An exposed β-strand offers a binder backbone hydrogen bonds, but almost any sequence can supply those. Specificity has to come from the side chains around it. At this site on a sigma-70 family RNA polymerase sigma factor from Actinomycetes, the surroundings mix nonpolar patches with acidic groups, so a binder has to cover the former without stranding the latter away from water.

The target sequence: MKTYVAHAVRWEQGWELHVEGVGVTQVRTLDKAEQQVRDLVETMNDQVDASDAKVVLYPEIDGLEEDIVVARAQMRDAEEALRHAAEKMRHLTIALRDEKHLSVSDTATVLGVSRGRVSQLTKR

The starting design, a 74-residue minibinder: MEVYQFILDERTKEEASAILDKALDVIDASGVDITAELEEKKKGRFVLRLYFEDYDEEVKELVHEIWRIVDEAQ

Backbone model:
């Protein structure tokens, strides 16, 4: 698997894609950039299959580049933390019901969730 | 040597050649040292490649003019 690095520089009609070690091309919108880089690589060298290549895109957005990276990382971490917490809540719900024999109502109170949520979490 | 590539989809050879001819006219009029080539990759897909030493402001302005030609042909 090959990884390509593309720096996207904004100009009046879209984005120039400067692909390290390959060349320059363009897209009108960044959602097309990944496929355009793959196409650039393959059309530049008939011997390269870039259909599964990873593309790392660095848009140049005057002073916001690092902030965007940080914000996206923070969002990914928060989503992972939420997924972890939800799984832990499911495990605790099952344990309180099946191992400690708490009622649905007492389980809901201990965990700070609705009785319907307790039923949902103990459903397969 | 650096390369700028336009991928031209859903074109006949005649349409792609017309785009190349217009790009060559712009390059010739400017006197900027850019070499252009056109290659058919498969039926309906062509690539227009521009080769140059450095992507400086002079070359950039020409590439942007050629980009406009490509856009108008769509």
């Amino acid at each position: 698997m090959k990884t390509y690095v593309a720096h996207a520089v904004r100009w009046e009609q879209g984005w120039e894609l400067h692909v390290e070690g390959v060349g320059v091309t363009q897209v009108r919108t960044l959602d097309k950039a990944e496929q355009q880089v793959r196409d650039l690589v393959e059309t530049m060298n008939d011997q390269v299959d870039a259909s599964d290549a990873k593309v790392v895109l660095y848009p140049e957005i005057d002073g916001l580049e690092e902030d965007i990276v940080v914000a996206r990382a923070q969002m990914r971490d928060a989503e992972e933390a939420l997924r972890h917490a939800a799984e832990k809540m499911r495990h605790l719900t099952i344990a309180l019901r099946d191992e400690k024999h708490l009622s649905v109502s007492d389980t809901a109170t201990v965990l700070g969730v609705s009785r319907g949520r307790v039923s949902q979490l103990t459903k397969r | 040597m650096e390369v700028y590539q336009f991928i031209l989809d859903e074109r006949t050879k005649e349409e792609a050649s017309a785009i190349l001819d217009k790009a060559l006219d712009v390059i010739d009029a400017s006197g900027v040292d850019i070499t252009a080539e056109l290659e058919e990759k498969k039926k309906g897909r062509f690539v227009l490649r521009l080769y140059f030493e450095d992507y400086d402001e002079e070359v950039k302005e020409l590439v942007h003019e050629i980009w406009r030609i490509v856009d108008e042909a769509q």

Every structure and binding outcome here was predicted by computation, and none was measured.

## Design 1: Y4F + K41I

With Y4F + K41I, predicted binding was essentially unchanged. Binder position 4, on the first strand, lost its hydrogen bond to target Q26 but added packing against target E16. On the second strand, I41 still touched target T43, without lysine's hydrogen bond to that residue's backbone or its salt bridge to target D46. The substitutions could have been neutral or could have offset each other, and neither was kept.

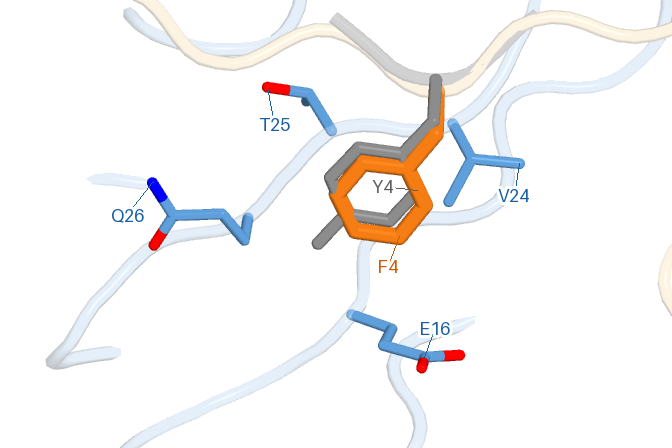
Y4F, with the old side chain in gray, the new one in orange, and target E16, V24, T25 and Q26 in blue. These views use one predicted model apiece and draw its polar contacts as dashes; the text goes by what most predictions agree on, which may be fewer bonds.

## Design 2: K41E

K41E sharply decreased predicted affinity, and the binder could no longer be placed with confidence. The substitution put a negative charge where lysine had paired with target D46, and removed the hydrogen-bond donor for the target's T43 backbone. Turning attraction into repulsion is the likely explanation.

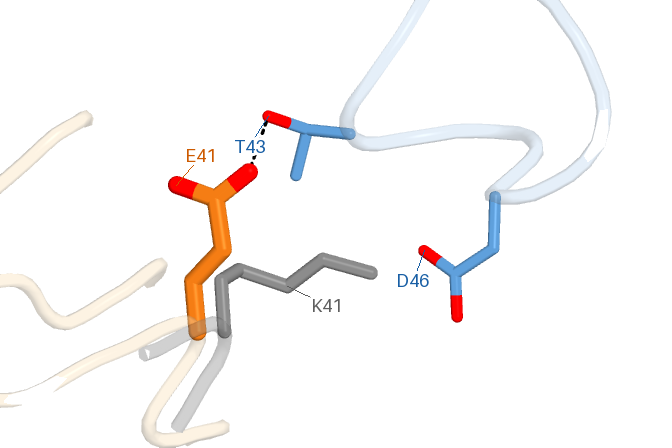
K41E beside target T43 and D46.

## Design 3: F6K + R49V

F6K + R49V was predicted to bind far worse and gave no reliable complex. Binder F6 had rested against target Q26, while R49, on the binder's third strand, had hydrogen-bonded to the backbone of target T43. Lysine lacks the flat ring and valine lacks the donor, but their effects could not be separated.

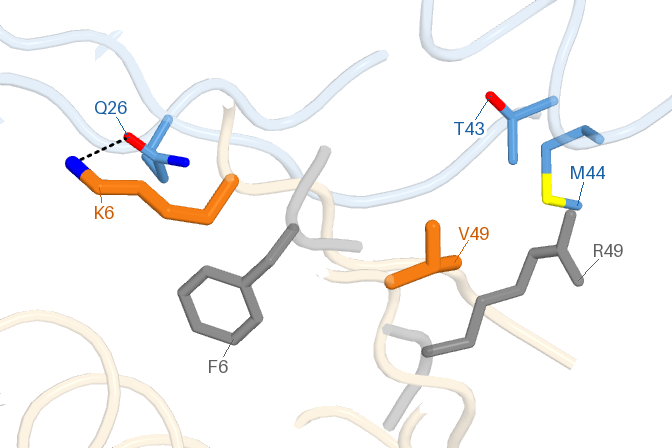
F6K + R49V with target Q26, T43 and M44.

## Design 4: R45F + Y55F + W67L + Q74M

Predicted binding was greatly reduced by R45F + Y55F + W67L + Q74M, leaving the binder's position uncertain. Gone were the charge that paired with target D39, the hydroxyl that bonded to target E16, and the large ring that covered target W11, G14 and Q26. Binder Q74 had made no consistent contact, so the other three were the likelier causes.

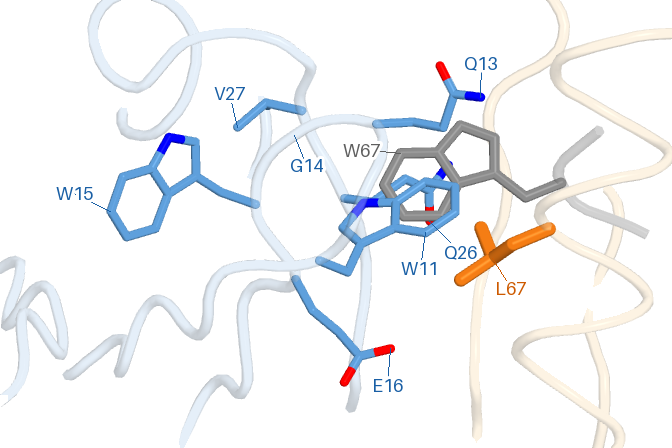
W67L among target residues including W11, G14 and Q26.

## Design 5: Y4F

On its own, Y4F increased predicted affinity and became the best design so far. The ring stayed against target V24, T25 and Q26 and also reached target E16. That packing apparently outweighed the lost hydrogen bond to Q26, perhaps because a hydroxyl must shed water to make such a bond. In hindsight, K41I had probably cancelled this gain in design 1.

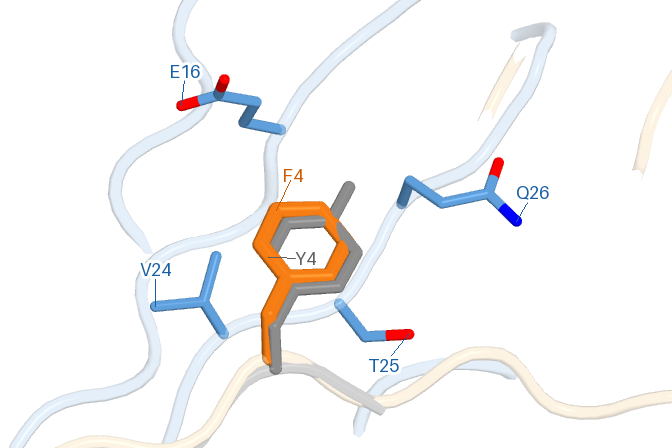
Y4F with target E16, V24, T25 and Q26.

## Design 6: V3I + F6L + K41Q + H64W

Added to the Y4F binder, V3I + F6L + K41Q + H64W caused a large drop in predicted affinity. Binder V3 had paired its backbone with target V24 and leaned on target M44, while H64, on the binder's second helix, had touched target W11 and hydrogen-bonded to E16. Both positions grew bulkier as the F6 ring and K41 charge disappeared. No dependable structure emerged to show which mattered.

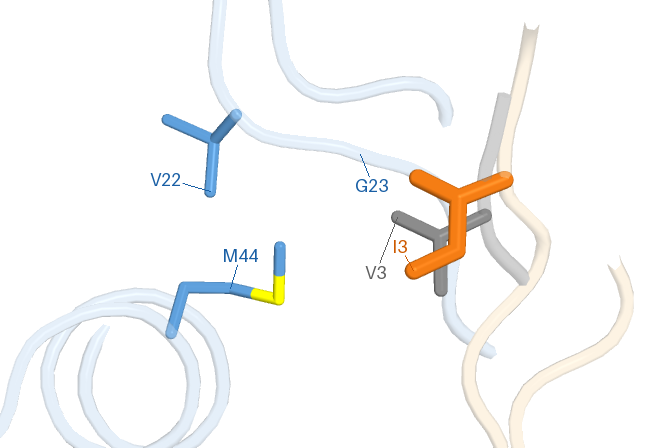
V3I near target V22, G23 and M44.

## Design 7: R45Y

R45Y was predicted to bind worse. From the binder's third strand, arginine had formed a salt bridge with target D39, whereas tyrosine offered only a neutral hydrogen bond. Binder Q5 also lost contact with target M44, and binder K41 lost its bond to the target's T43 backbone. The aspartate seemed to prefer a charged partner here.

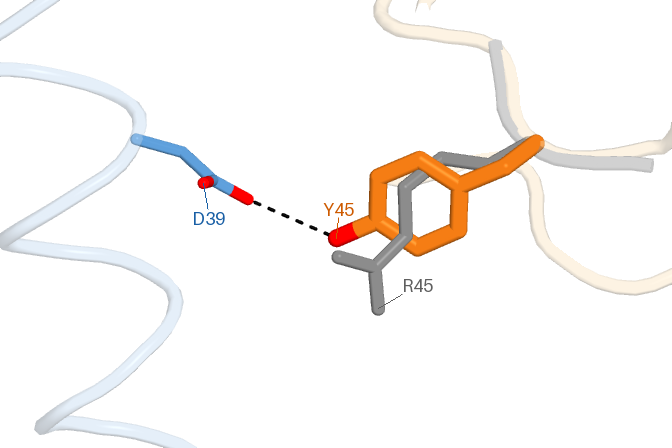
R45Y and target D39, with the old binder overlaid on the new pose.

## Design 8: I7Y

I7Y reduced predicted binding. Isoleucine, on the first strand, had lain against target D39. Tyrosine kept that contact, reached target Q36 and hydrogen-bonded to the target's L40 backbone, while target M44 exchanged binder Q5 for binder R49 as a neighbor. These contacts do not explain the decline, though the larger ring may have fitted awkwardly.

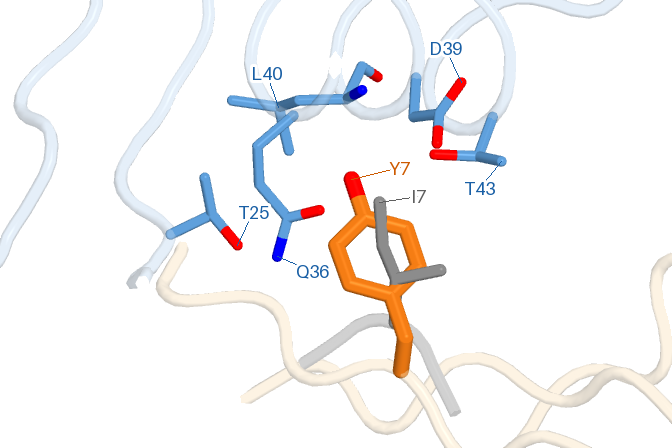
I7Y with target T25, Q36, D39, L40 and T43.

## Design 9: F4L + K41S + D71Q + Q74R

Predicted affinity decreased with F4L + K41S + D71Q + Q74R. Binder L4 reached only target V24, S41 lost the salt bridge to target D46, and Q71 lost the one to target R28. Binder R74 found no lasting partner. New contacts, including a salt bridge from binder K43 to target E42, evidently did not make up for the combined losses.

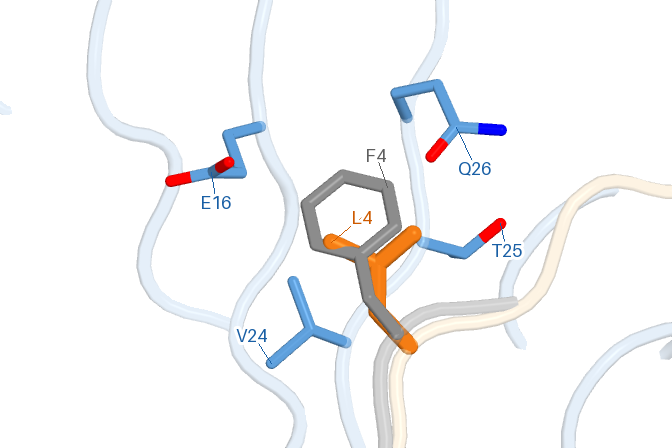
F4L beside target E16, V24, T25 and Q26.

## Design 10: F4Q

The F4Q design was predicted to bind worse. Glutamine retained contact with target V24 but gave up target E16, T25 and Q26, although neighboring binder Q5 gained a backbone hydrogen bond to Q26. A flexible, polar side chain was probably a poor replacement for a broad aromatic face.

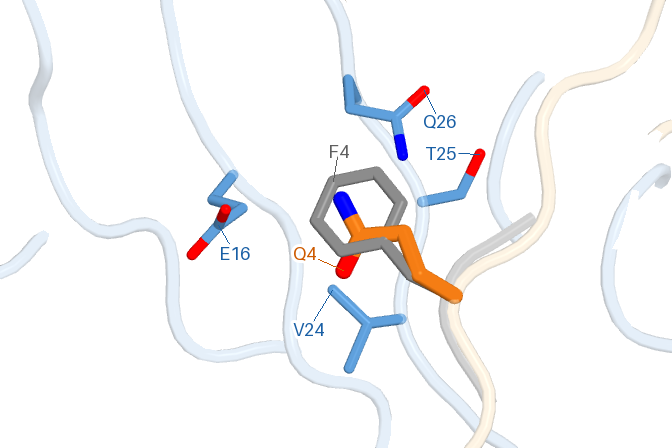
F4Q with target E16, V24, T25 and Q26.

## Design 11: V3N + V47Q + Y55R + R68H

V3N + V47Q + Y55R + R68H greatly reduced predicted binding, with no trustworthy arrangement of the two chains. Valines that had touched target M44 and T43 became polar amides. The binder also lost the tyrosine lying on target E16 and H18, and the arginine paired with target E12. Any of these could have contributed.

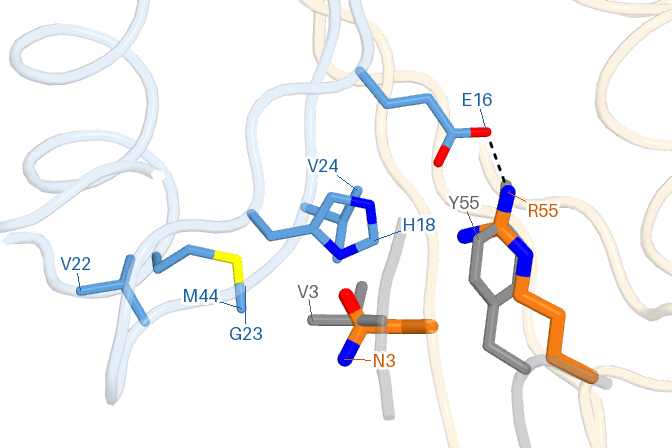
V3N + Y55R with target residues including E16, H18, V24 and M44.

## Design 12: V47T + Y55K

Predicted affinity fell steeply with V47T + Y55K, and the bound geometry was unresolved. Threonine roughly preserves the shape of the valine that met target T43. Lysine is a bigger departure from Y55, a binder loop residue that had packed against target E16 and H18 and hydrogen-bonded to E16. Losing that ring is a plausible cause, though it was not tested alone.

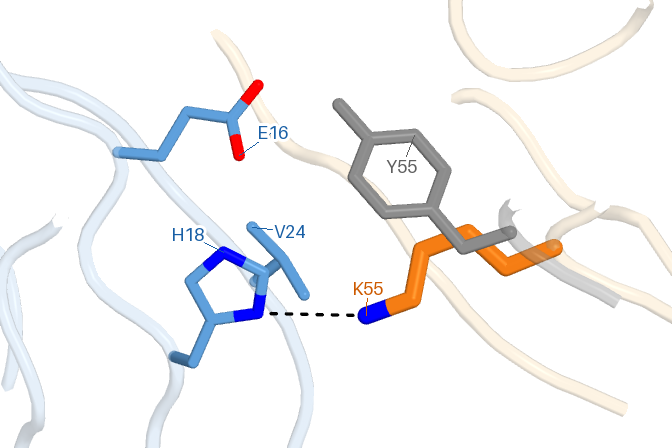
Y55K near target E16, H18 and V24.

## Design 13: F4L

F4L alone decreased predicted affinity. As in design 9, leucine touched target V24 without reaching target E16, T25 or Q26. Since nonpolar leucine and polar glutamine lost the same contacts, the size and flatness of phenylalanine seemed to matter beyond its hydrophobicity.

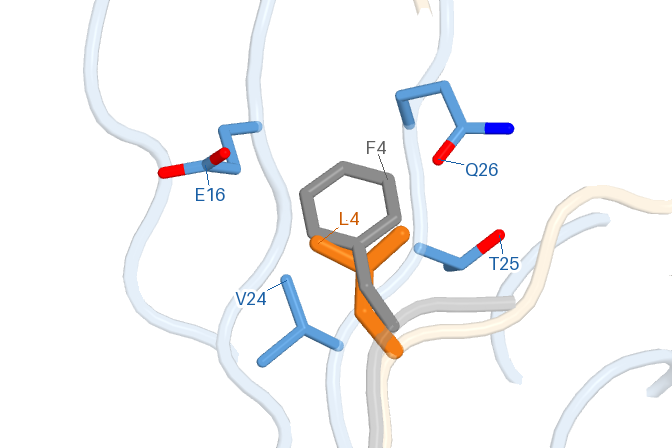
F4L with target E16, V24, T25 and Q26.

## Design 14: I7R

With I7R, the design was predicted to bind much worse, and no convincing complex formed. Arginine might seem a natural partner for target D39, which isoleucine had touched, but binder R45 already paired with it. Together with I7Y, the result suggested that this position suits a compact, nonpolar side chain.

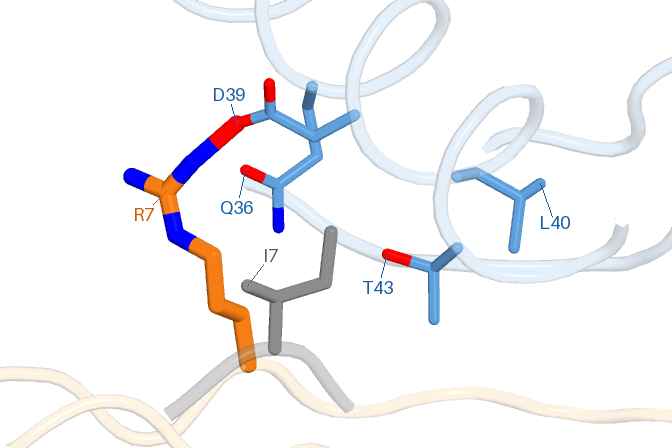
I7R beside target Q36, D39, L40 and T43.

## Design 15: E40Q + F52Y

E40Q + F52Y improved predicted binding, and both joined Y4F in the best design so far. Binder position 40 had no persistent target contact before or after. On the third strand, Y52 just grazed target V24, and elsewhere binder R68 gained packing against target W11. These small changes explain little. Removing a negative charge may have helped against an acidic site, but neither substitution was isolated.

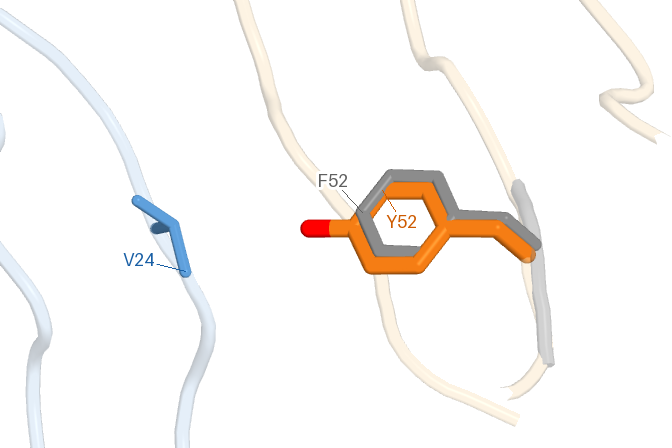
F52Y and target V24.

## Design 16: F6L + V47S + R49L + Q74W

Predicted binding was reduced by F6L + V47S + R49L + Q74W. Binder L6 still met target Q26, but S47 only brushed target T43, and L49 replaced a hydrogen bond to that threonine with packing. Binder W74 made no stable contact, while binder I7 and K41 lost packing on target D39 and T43, respectively. A looser fit against the target helix may have been responsible.

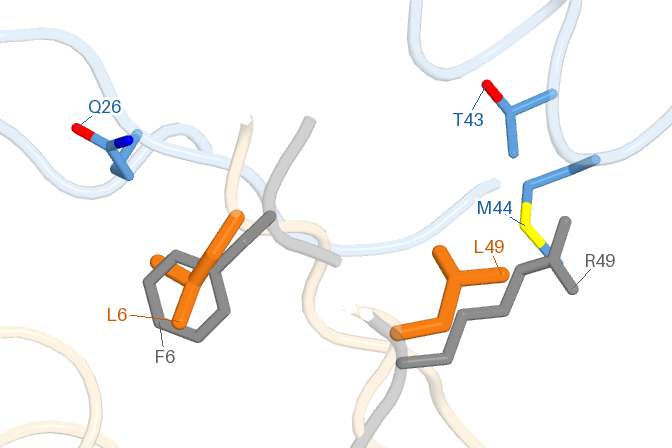
R49L + F6L with target Q26, T43 and M44.

## Design 17: I19L + F46Y + R49N + K60R

Predicted affinity increased with I19L + F46Y + R49N + K60R, and all four were carried forward. On the binder's second helix, K60 had scarcely reached target E16, whereas R60 packed against it and formed a salt bridge. Binder I7 also gained contact with target L40.

Binder L19, Y46 and N49 had no regular target contacts, so the old bond from R49 to target T43 was dispensable in this combination. Arginine's longer reach is an appealing explanation for the gain, but the credit belongs to the group.

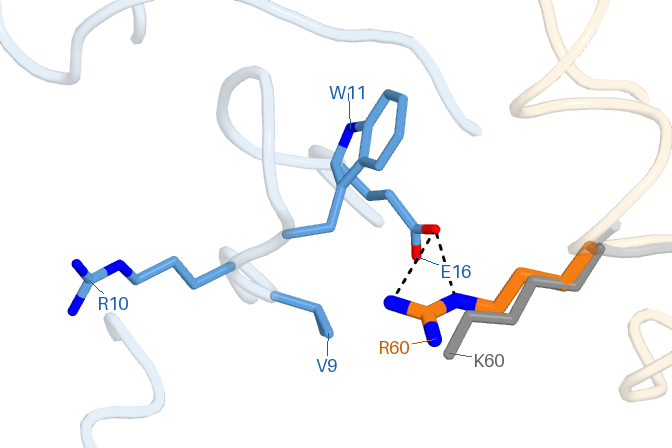
K60R with target V9, R10, W11 and E16.

## Design 18: I7Q + Y55N + H64M + W67L

I7Q + Y55N + H64M + W67L was predicted to bind far worse than design 17, with no clear binding mode. The isoleucine against target D39 and L40 became polar, and three aromatic side chains vanished. Binder W67 alone had spanned target W11, G14, W15, E16 and Q26, while binder Y55 and H64 had both hydrogen-bonded to E16. The combination probably removed too much of the contact surface.

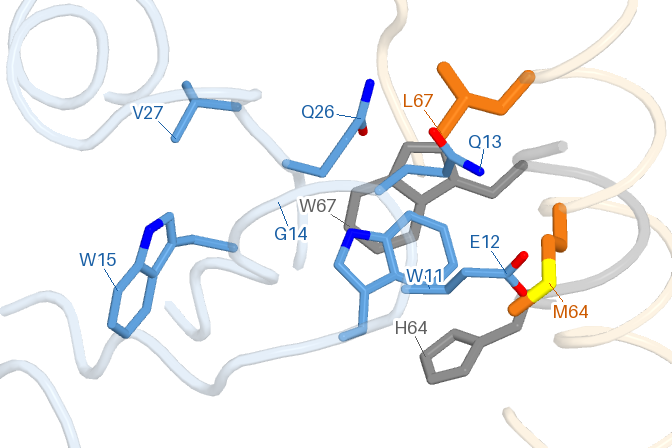
W67L + H64M among target residues including W11, G14, W15 and Q26.

## The best design

Design 17 was the best overall, with a confidently modelled interface and far better predicted binding than the start. It carried Y4F + I19L + E40Q + F46Y + R49N + F52Y + K60R.

Its sequence: MEVFQFILDERTKEEASALLDKALDVIDASGVDITAELEQKKKGRYVLNLYYEDYDEEVRELVHEIWRIVDEAQ

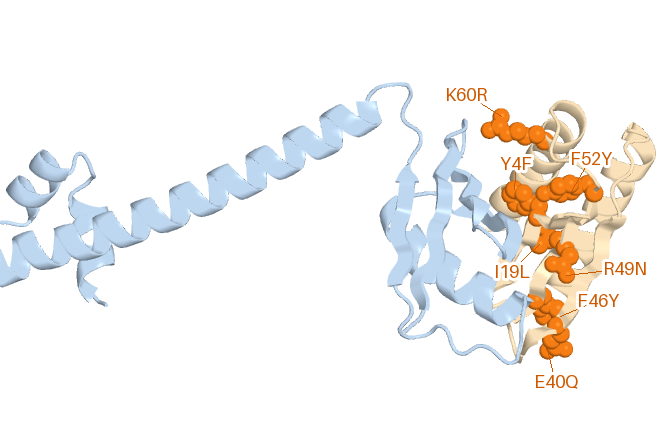
The final complex, with the target in pale blue, the binder in pale orange, and side chains that differ from the start as orange spheres.

## What this target wants

The predictions favored a binder strand that paired with target V24 through the backbones of V3 and Q5. Along that strand, position 4 did best with phenylalanine, ahead of tyrosine, leucine and glutamine. Position 7 did better with compact isoleucine than with tyrosine or arginine, even though tyrosine made more contacts.

Around the strand, they favored complementary charges: binder K41 for target D46 and binder R45 for target D39, each supported by a single substitution. The best design also paired binder R60, R68 and D71 with target E16, E12 and R28, respectively, though none was tested alone.

The remaining packing came largely from binder F6 on target Q26, binder V47 on target T43, and binder Y55, H64 and W67 across the target's W11, E16 and H18 surface. Every design that altered these lost predicted affinity, always alongside other substitutions. The predictions therefore favored keeping them, and argued most directly against an acid at binder position 41, an uncharged replacement at 45, a long or bulky side chain at 7, and losing the ring at 4.